# Fitting an antibody to a haloarchaeal DeoR-type domain

The surface covered here consists of a few short strands and the loops beside them, a patch where valines and a tryptophan lie among charged side chains. It belongs to an HTH deoR-type domain-containing protein from Halobacteria, and the binder is an antibody Fv. All the structures and binding effects below come from calculation, with none measured in the lab.

Target sequence, possibly one domain of the protein: MGDGTRSGPFEKQHPDEALVRFIETEEVVTTREVADRFDYHLQTARRRLNALHDEGVIERKDVGKRFVWWISDESSTRG

Starting Fv: VH: QVQLVQSGAEVRKPGASVKVSCKASGDTSKAATYSWVRQAPGQGLEWMGSILPVLDVAAYAQKFQGRVTITADESTSTAYMELSSLRSEDTAIYYCARRVLVRGNRSSWGKGTLVTVSS VL: DIQMTQSPSTLSASIGDRVTITCRASEGISNELAWYQQKPGKAPKLLIYKASSLQSGAPSRFSGSGSGTDFTLTISSLQPDDFATYYCQQSYKAPSTFGGGTKLEIK

Modelled complex:
Amino acid sequence: MGDGTRSGPFEKQHPDEALVRFIETEEVVTTREVADRFDYHLQTARRRLNALHDEGVIERKDVGKRFVWWISDESSTRG
Amino acid sequence: QVQLVQSGAEVRKPGASVKVSCKASGDTSKAATYSWVRQAPGQGLEWMGSILPVLDVAAYAQKFQGRVTITADESTSTAYMELSSLRSEDTAIYYCARRVLVRGNRSSWGKGTLVTVSS
Amino acid sequence: DIQMTQSPSTLSASIGDRVTITCRASEGISNELAWYQQKPGKAPKLLIYKASSLQSGAPSRFSGSGSGTDFTLTISSLQPDDFATYYCQQSYKAPSTFGGGTKLEIK
Repeated sequence: MGDGTRSGPFEKQHPDEALVRFIETEEVVTTREVADRFDYHLQTARRRLNALHDEGVIERKDVGKRFVWWISDESSTRG
Repeated sequence: QVQLVQSGAEVRKPGASVKVSCKASGDTSKAATYSWVRQAPGQGLEWMGSILPVLDVAAYAQKFQGRVTITADESTSTAYMELSSLRSEDTAIYYCARRVLVRGNRSSWGKGTLVTVSS
Repeated sequence: DIQMTQSPSTLSASIGDRVTITCRASEGISNELAWYQQKPGKAPKLLIYKASSLQSGAPSRFSGSGSGTDFTLTISSLQPDDFATYYCQQSYKAPSTFGGGTKLEIK
């Protein structure tokens, strides 16, 4: 669990690693779930998730009212 | 690998409702979406809506908004689609499809449920 | 909604032909496009996901390409089992949408 601020030491120490691990463990998350887990403002959560998506680390999908996010496939085999 | 078993064929009169079920077995991933796709006789595939049960997130095609409700019961691995205010043009085969979002692509389709709406 | 325009609607071809089917999205969908094969009386079967990834168990003669708005399904050498109707589907943005279908017929 992060600290009680939106930019606490947890974020500074491992800004993307902890977020990626959370998404991997949950399999699929909403932006609000990320914000709640790390005590981010919703806009901050969006910004961080979009950055990971732009880097190809995570996928996103518009499910009508919100985005959901999950870890990109890293396998070299696709069937 | 994943089997989807849909409920049996239905016959309904115009104005009635129908509820079709889709039970999954063989995959425990909670990151699975269930989609409902219908196909009228001689026509193409038409997406009706989907649900991601683990997050209770559903989306619907605008054409069906207000007439379709998609739900799921995680404890029984079963998705449901209910279509109300039926018309003759709702006569179609209704397919359930399940897709797991993570760790590769796992996709399955049910065999379809014929819904016939006749006066 | 994102409209998917699939062409041709009907295609006649001979065994051994190279076949190309196209799908165009009305706005960018990145690589979130799937291709399905459907035979009469059967459920659709996924062939290609994420524009170019071959589904496990699909024959290697099927390939997909494209990103953004323009996508192509290619059958490198047509076999008897390939006569069917093919659909594209975008899942980039709800509501998800299908193309109108391409019926592939024996010449």

H: marks heavy-chain residues and L: light-chain residues, numbered sequentially along each chain. Target residues have no prefix. Each mutant is built on the incumbent, the best design so far, and compared with it.

At the start, CDR-H1 meets the loop at E27, and CDR-H2 covers V28, V29, T30, V63, R66 and V68. CDR-H3 reaches E27, W70 and D73. The light chain contacts E59, D62 and V63.

## The valine patch and its rim

What happens with L to I at position H:52 and L to F at position H:55?

Result: The pair is predicted to leave binding about the same, so neither edit is kept. H:L52 rests against V28 and V68, while isoleucine touches V63 instead. H:F55 retains the leucine's contacts with V28, V29 and T30 and adds V68. H:K30 also gains a salt bridge to E26, yet the rearrangement brings no net benefit.

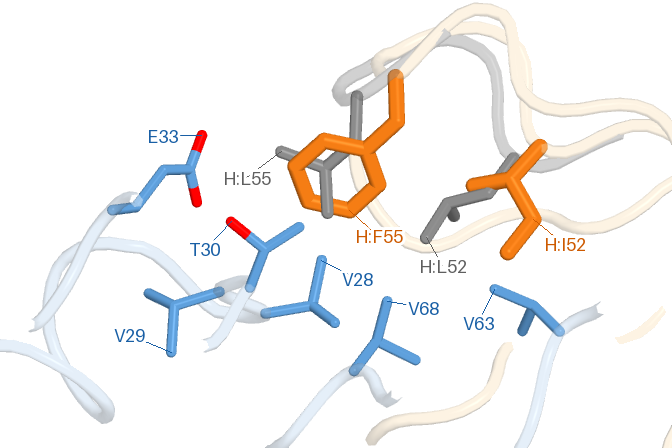
H:I52 and H:F55 near V28, V29, T30, V63 and V68, with old side chains gray, new ones orange and target residues blue. Here and below, any dashes link polar atoms that lie close in one sampled model; the discussion ignores those that don't recur across predictions.

How about R to K at position H:103, together with Y to H at position L:49?

Result: Predicted binding holds roughly steady, and the incumbent stays. The arginine's salt bridge to E27 gives way to a hydrogen bond from the lysine's backbone to D73, and H:V102 loses touch with E27. Framework position L:49 has no stable contact either way. The salt bridge may be replaceable.

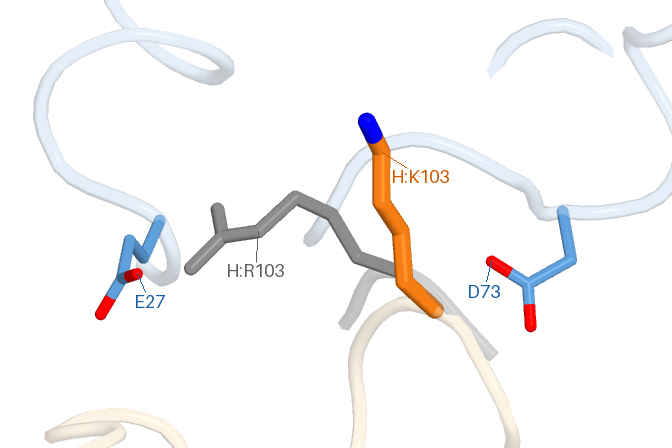
R to K at position H:103, with E27 and D73.

Does S to G at position L:56 matter?

Result: Binding is predicted to be essentially unchanged, and serine remains. Neither residue makes a lasting contact from this spot in CDR-L2. H:V102 again slips off E27, at no apparent cost.

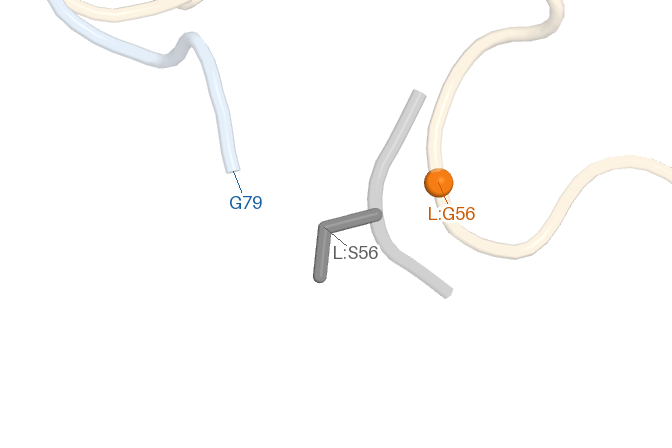
S to G at position L:56, with G79.

What follows from K to Y at both position H:30 and position L:50?

Result: This mutant is predicted to weaken binding and is dropped. In the incumbent, H:K30 hydrogen-bonds to E27 through its backbone, and L:K50 forms a salt bridge with E59. The mutant has no reliable docking position, so its contacts are unknown. Removing positive charges near glutamates could be the problem, but neither edit can be singled out.

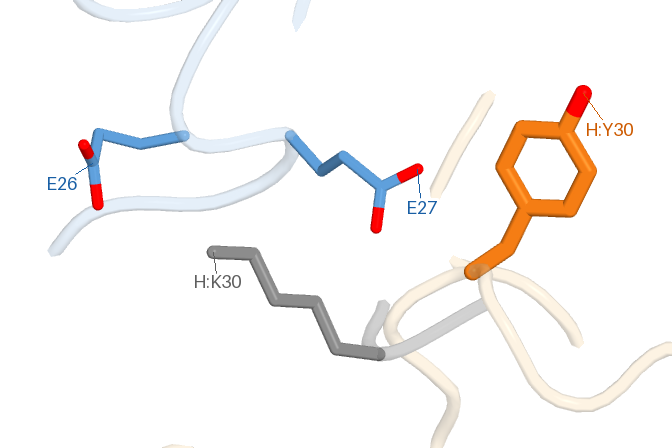
K to Y at position H:30, placed on the incumbent's pose, with E26 and E27.

And L to I at position H:52 on its own?

Result: The edit is predicted to strengthen binding, and this mutant becomes the incumbent. Leucine contacts V28 and V68, whereas isoleucine keeps only V68, so added contact cannot explain the gain. Branching closer to the backbone may suit the local shape or steady CDR-H2. Since the earlier pairing was neutral, H:F55 probably cancelled this benefit.

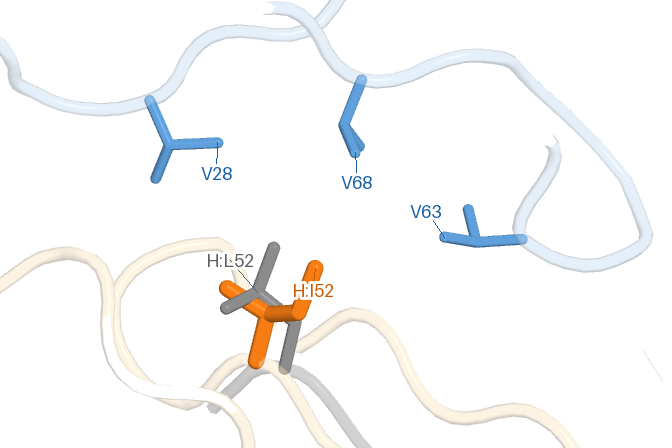
L to I at position H:52, with V28, V63 and V68.

## The light-chain side and CDR-H2

What does A to R at position L:94 do?

Result: It is predicted to weaken binding sharply, and alanine stays. L:A94 in CDR-L3 shares a backbone-to-backbone hydrogen bond with D62 and lies against V63. With arginine, no dependable bound arrangement emerges. A positive charge plausibly fits poorly beside this valine and the nearby K65 and R66.

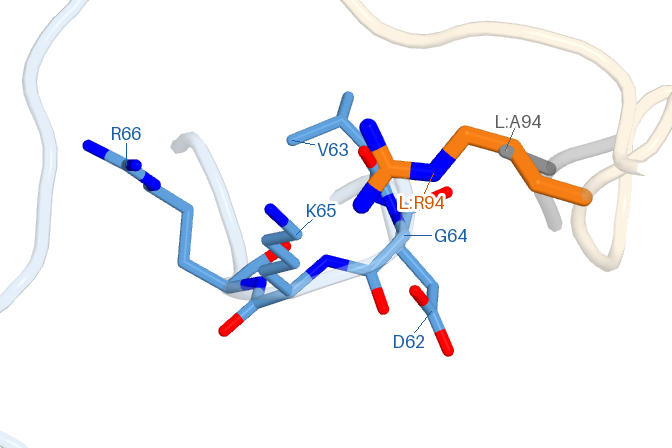
A to R at position L:94, placed on the incumbent's pose, with D62 through R66.

Staying in CDR-L3, what about S to Y at position L:91?

Result: Weaker binding is predicted, so the edit is left behind. Serine only grazes K61, and tyrosine does no more. The contacts don't account for the loss, though the ring may crowd neighbouring antibody residues.

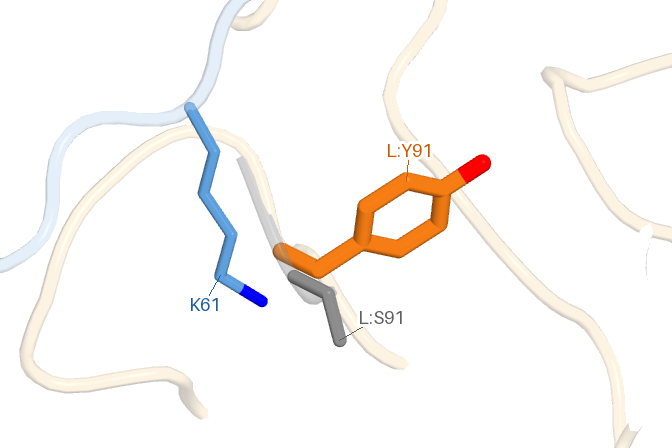
S to Y at position L:91, with K61.

How does N to Y at position L:31 fare?

Result: Predicted binding hardly moves, and asparagine is retained. Neither side chain engages the target consistently from CDR-L1, so the aromatic ring seems to have nothing to settle against.

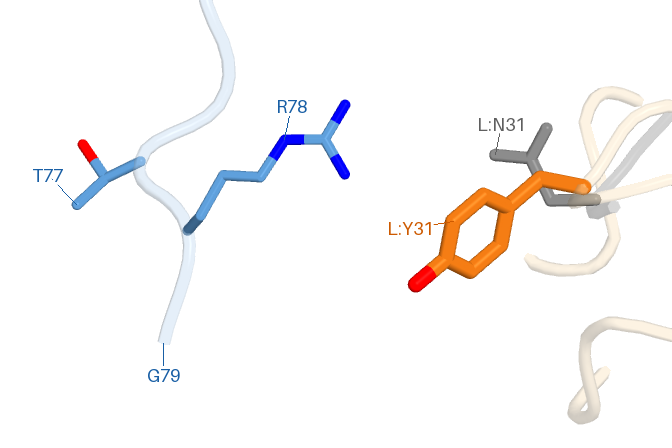
N to Y at position L:31, with T77, R78 and G79.

What is the effect of Y to V at position L:49?

Result: No real change in binding is predicted, and the incumbent stands. Like tyrosine and histidine, valine finds no steady partner on the target. This framework site appears to contribute little directly.

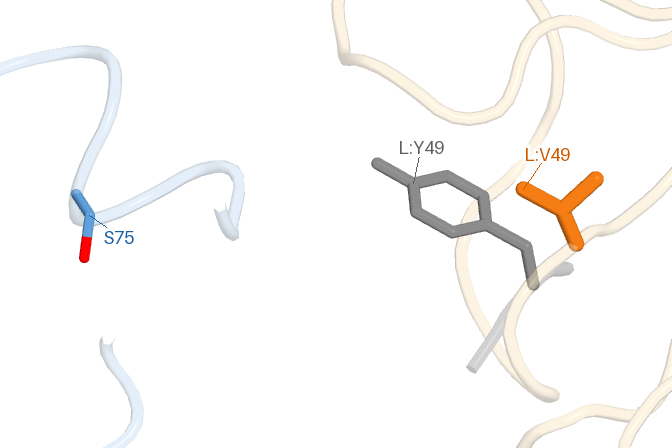
Y to V at position L:49, with S75.

What comes of I to S at position H:52 plus Y to F at position L:92?

Result: The combination is predicted to weaken binding greatly and is discarded. Beforehand, H:I52 sits against V68 and L:Y92 just brushes K61 and D62. Afterwards, the complex cannot be modelled with confidence. Putting a small polar residue on the valine patch is the likelier cause, but the loss of the tyrosine hydroxyl is not tested separately.

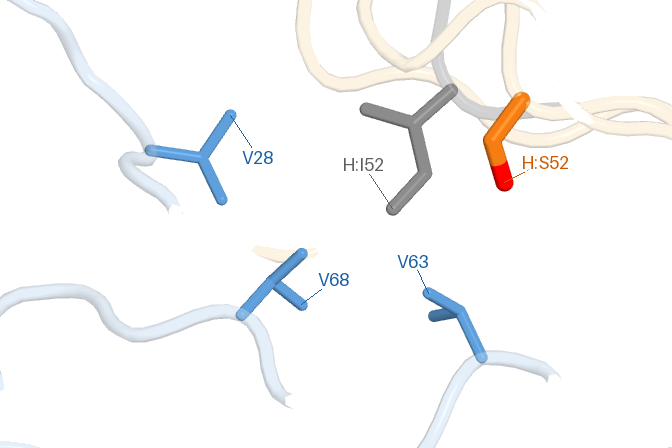
I to S at position H:52, with V28, V63 and V68.

## Around the K61 to V63 strand

What happens with S to E at position L:96?

Result: Stronger binding is predicted, making this the new incumbent. Serine has no regular contact here in CDR-L3. Glutamate lies along K61 and forms a salt bridge with it. The likely advantage is that it offers both the reach and the opposite charge needed to engage that lysine.

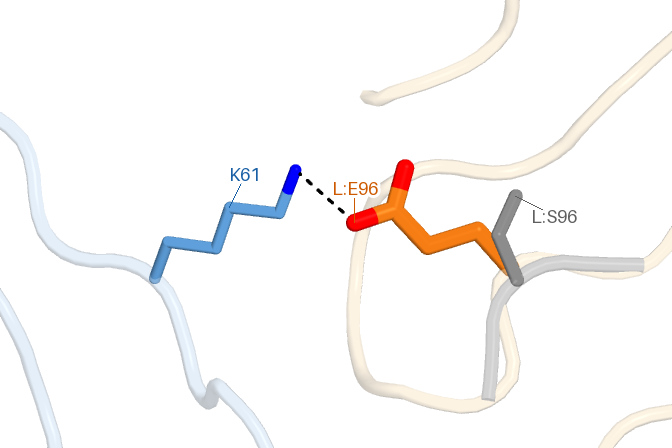
S to E at position L:96, with K61.

How does the interface respond to A to W at position L:94?

Result: Tryptophan is predicted to strengthen binding and is carried forward. It preserves alanine's backbone bond to D62 and its contact with V63, while the backbone of L:S91 gains a hydrogen bond to K61. The broad ring may cover V63 more fully and seat the loop better. That suggests arginine's trouble was charge or flexibility more than size, although L:E96 was absent then.

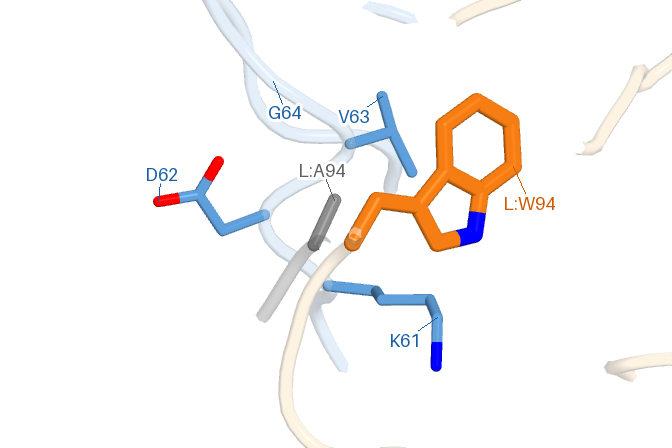
A to W at position L:94, with K61, D62, V63 and G64.

What about A to G at position H:59?

Result: Binding is predicted to stay much as it is, so alanine remains. Its methyl group skims V63 from CDR-H2, and glycine gives up that touch. So marginal a contact seems to be worth little.

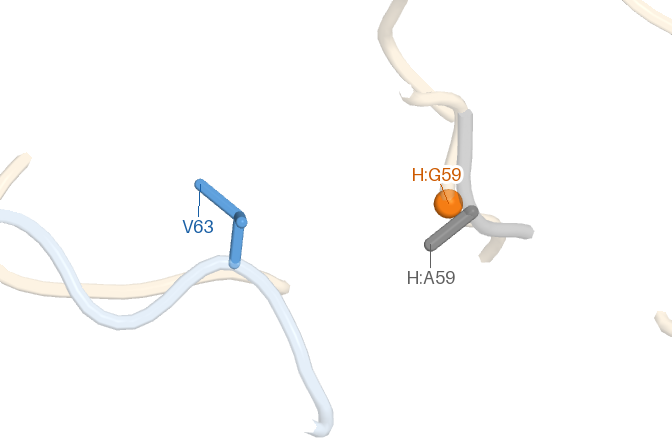
A to G at position H:59, with V63.

What do T to Y at position H:33 and S to N at position H:107 do together?

Result: They are predicted to strengthen binding, and both join the incumbent. Threonine makes no stable contact from CDR-H1, but tyrosine presses against K61, where an aromatic face can suit a lysine's long side chain. H:107 in CDR-H3 has no steady target contact before or after. Meanwhile, H:K30 lets go of the T25 backbone, H:V57 of V63 and H:V102 of E27. Tyrosine is the more obvious contributor, but no mutant separates the edits.

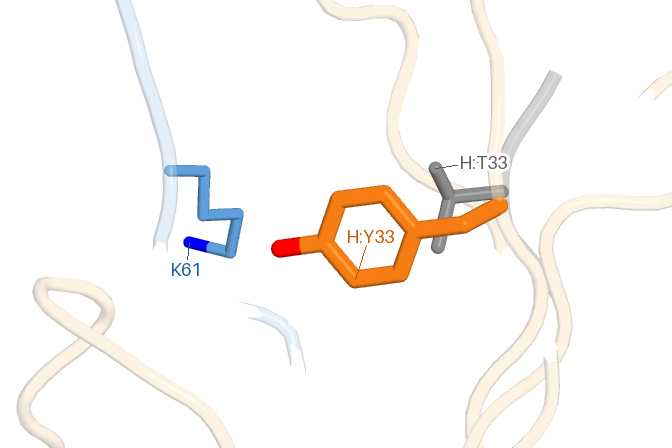
T to Y at position H:33, with K61.

## CDR-H2 and CDR-H3

What is the outcome of L to Q at position H:55?

Result: Glutamine is predicted to weaken binding, and leucine stays. The leucine nestles against V28, V29, T30 and V68. Glutamine trades that for hydrogen bonds to E33 and the V28 backbone. Elsewhere, H:V57 regains V63 and L:K50 pairs with E59, though the like-charged L:E32 also approaches E59. The new polar bonds probably cannot repay the loss of nonpolar cover.

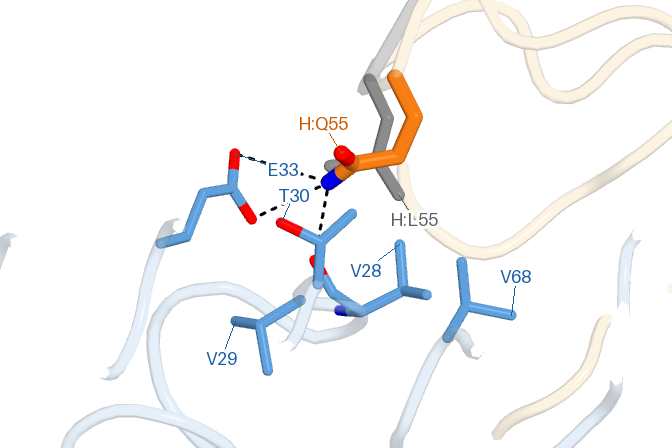
L to Q at position H:55, with V28, V29, T30, E33 and V68.

Does V to I at position H:102 change anything?

Result: Predicted binding is about level, and valine is kept. Both residues lean on W70, and the longer isoleucine also reaches E27. As in earlier mutants, that contact with E27 appears to matter little.

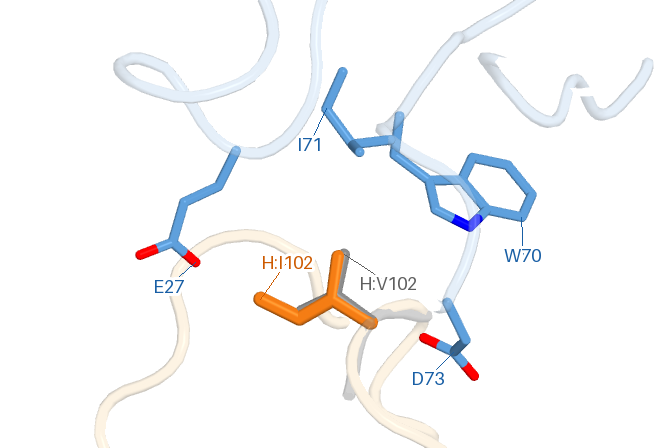
V to I at position H:102, with E27, W70, I71 and D73.

And N to Q at position H:105?

Result: The edit is predicted to make little difference to binding and is not adopted. Neither amide holds a contact with the target, so lengthening this CDR-H3 side chain seems to offer nothing.

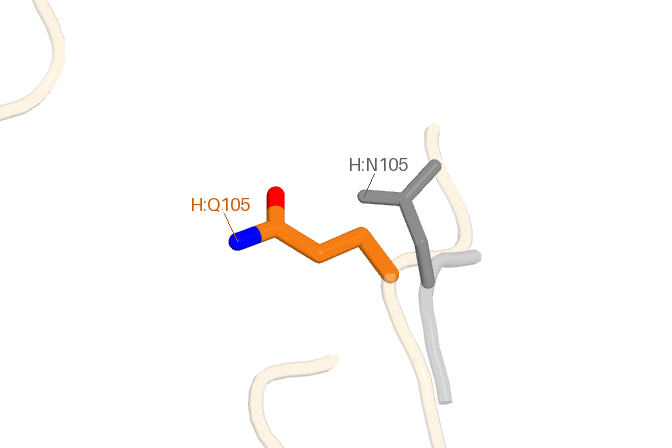
N to Q at position H:105, with no target residue near enough to draw.

## What this surface asks of a binder

The best design overall carries H:Y33, H:I52, H:N107, L:W94 and L:E96. It is predicted to bind far more strongly than the starting antibody, and its interface is modelled with confidence.

Final Fv: VH: QVQLVQSGAEVRKPGASVKVSCKASGDTSKAAYYSWVRQAPGQGLEWMGSIIPVLDVAAYAQKFQGRVTITADESTSTAYMELSSLRSEDTAIYYCARRVLVRGNRNSWGKGTLVTVSS VL: DIQMTQSPSTLSASIGDRVTITCRASEGISNELAWYQQKPGKAPKLLIYKASSLQSGAPSRFSGSGSGTDFTLTISSLQPDDFATYYCQQSYKWPETFGGGTKLEIK

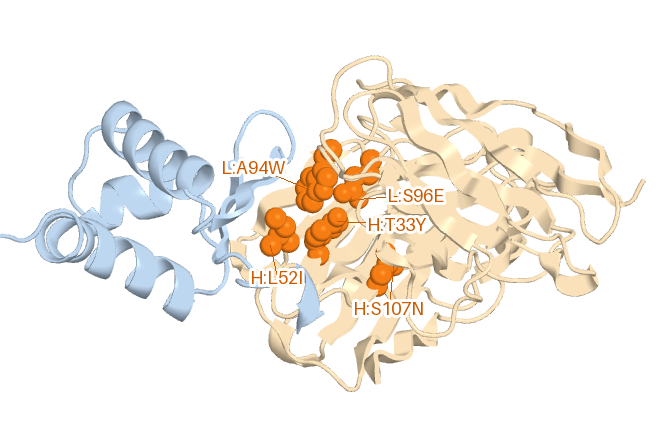
The final complex, with the target pale blue, the binder pale orange and side chains that differ from the start as orange spheres.

The predictions favor nonpolar side chains of the proper shape over the valine patch: isoleucine at H:52 against V68, leucine at H:55 across V28 to T30, and tryptophan at L:94 against V63. At K61 they favor a glutamate at L:96, which may also offset the nearby positive charge of H:R99. A tyrosine at H:33 probably helps, though it is only seen alongside H:N107.

Backbone hydrogen bonds frame these contacts, running from H:K30 and H:A31 to E27, H:L101 to W70, H:G104 to D73, L:S91 to K61 and L:W94 to D62. The aliphatic side chains of H:L101 and H:V102 cover W70.

The predictions argue against arginine at L:94, tyrosine at L:91 and glutamine at H:55. With less certainty, since the evidence comes from paired edits, they also disfavor serine at H:52, phenylalanine at H:55 and replacing both H:K30 and L:K50 with tyrosine. Edits at the fringe offer little unless they gain a well-matched partner on the target.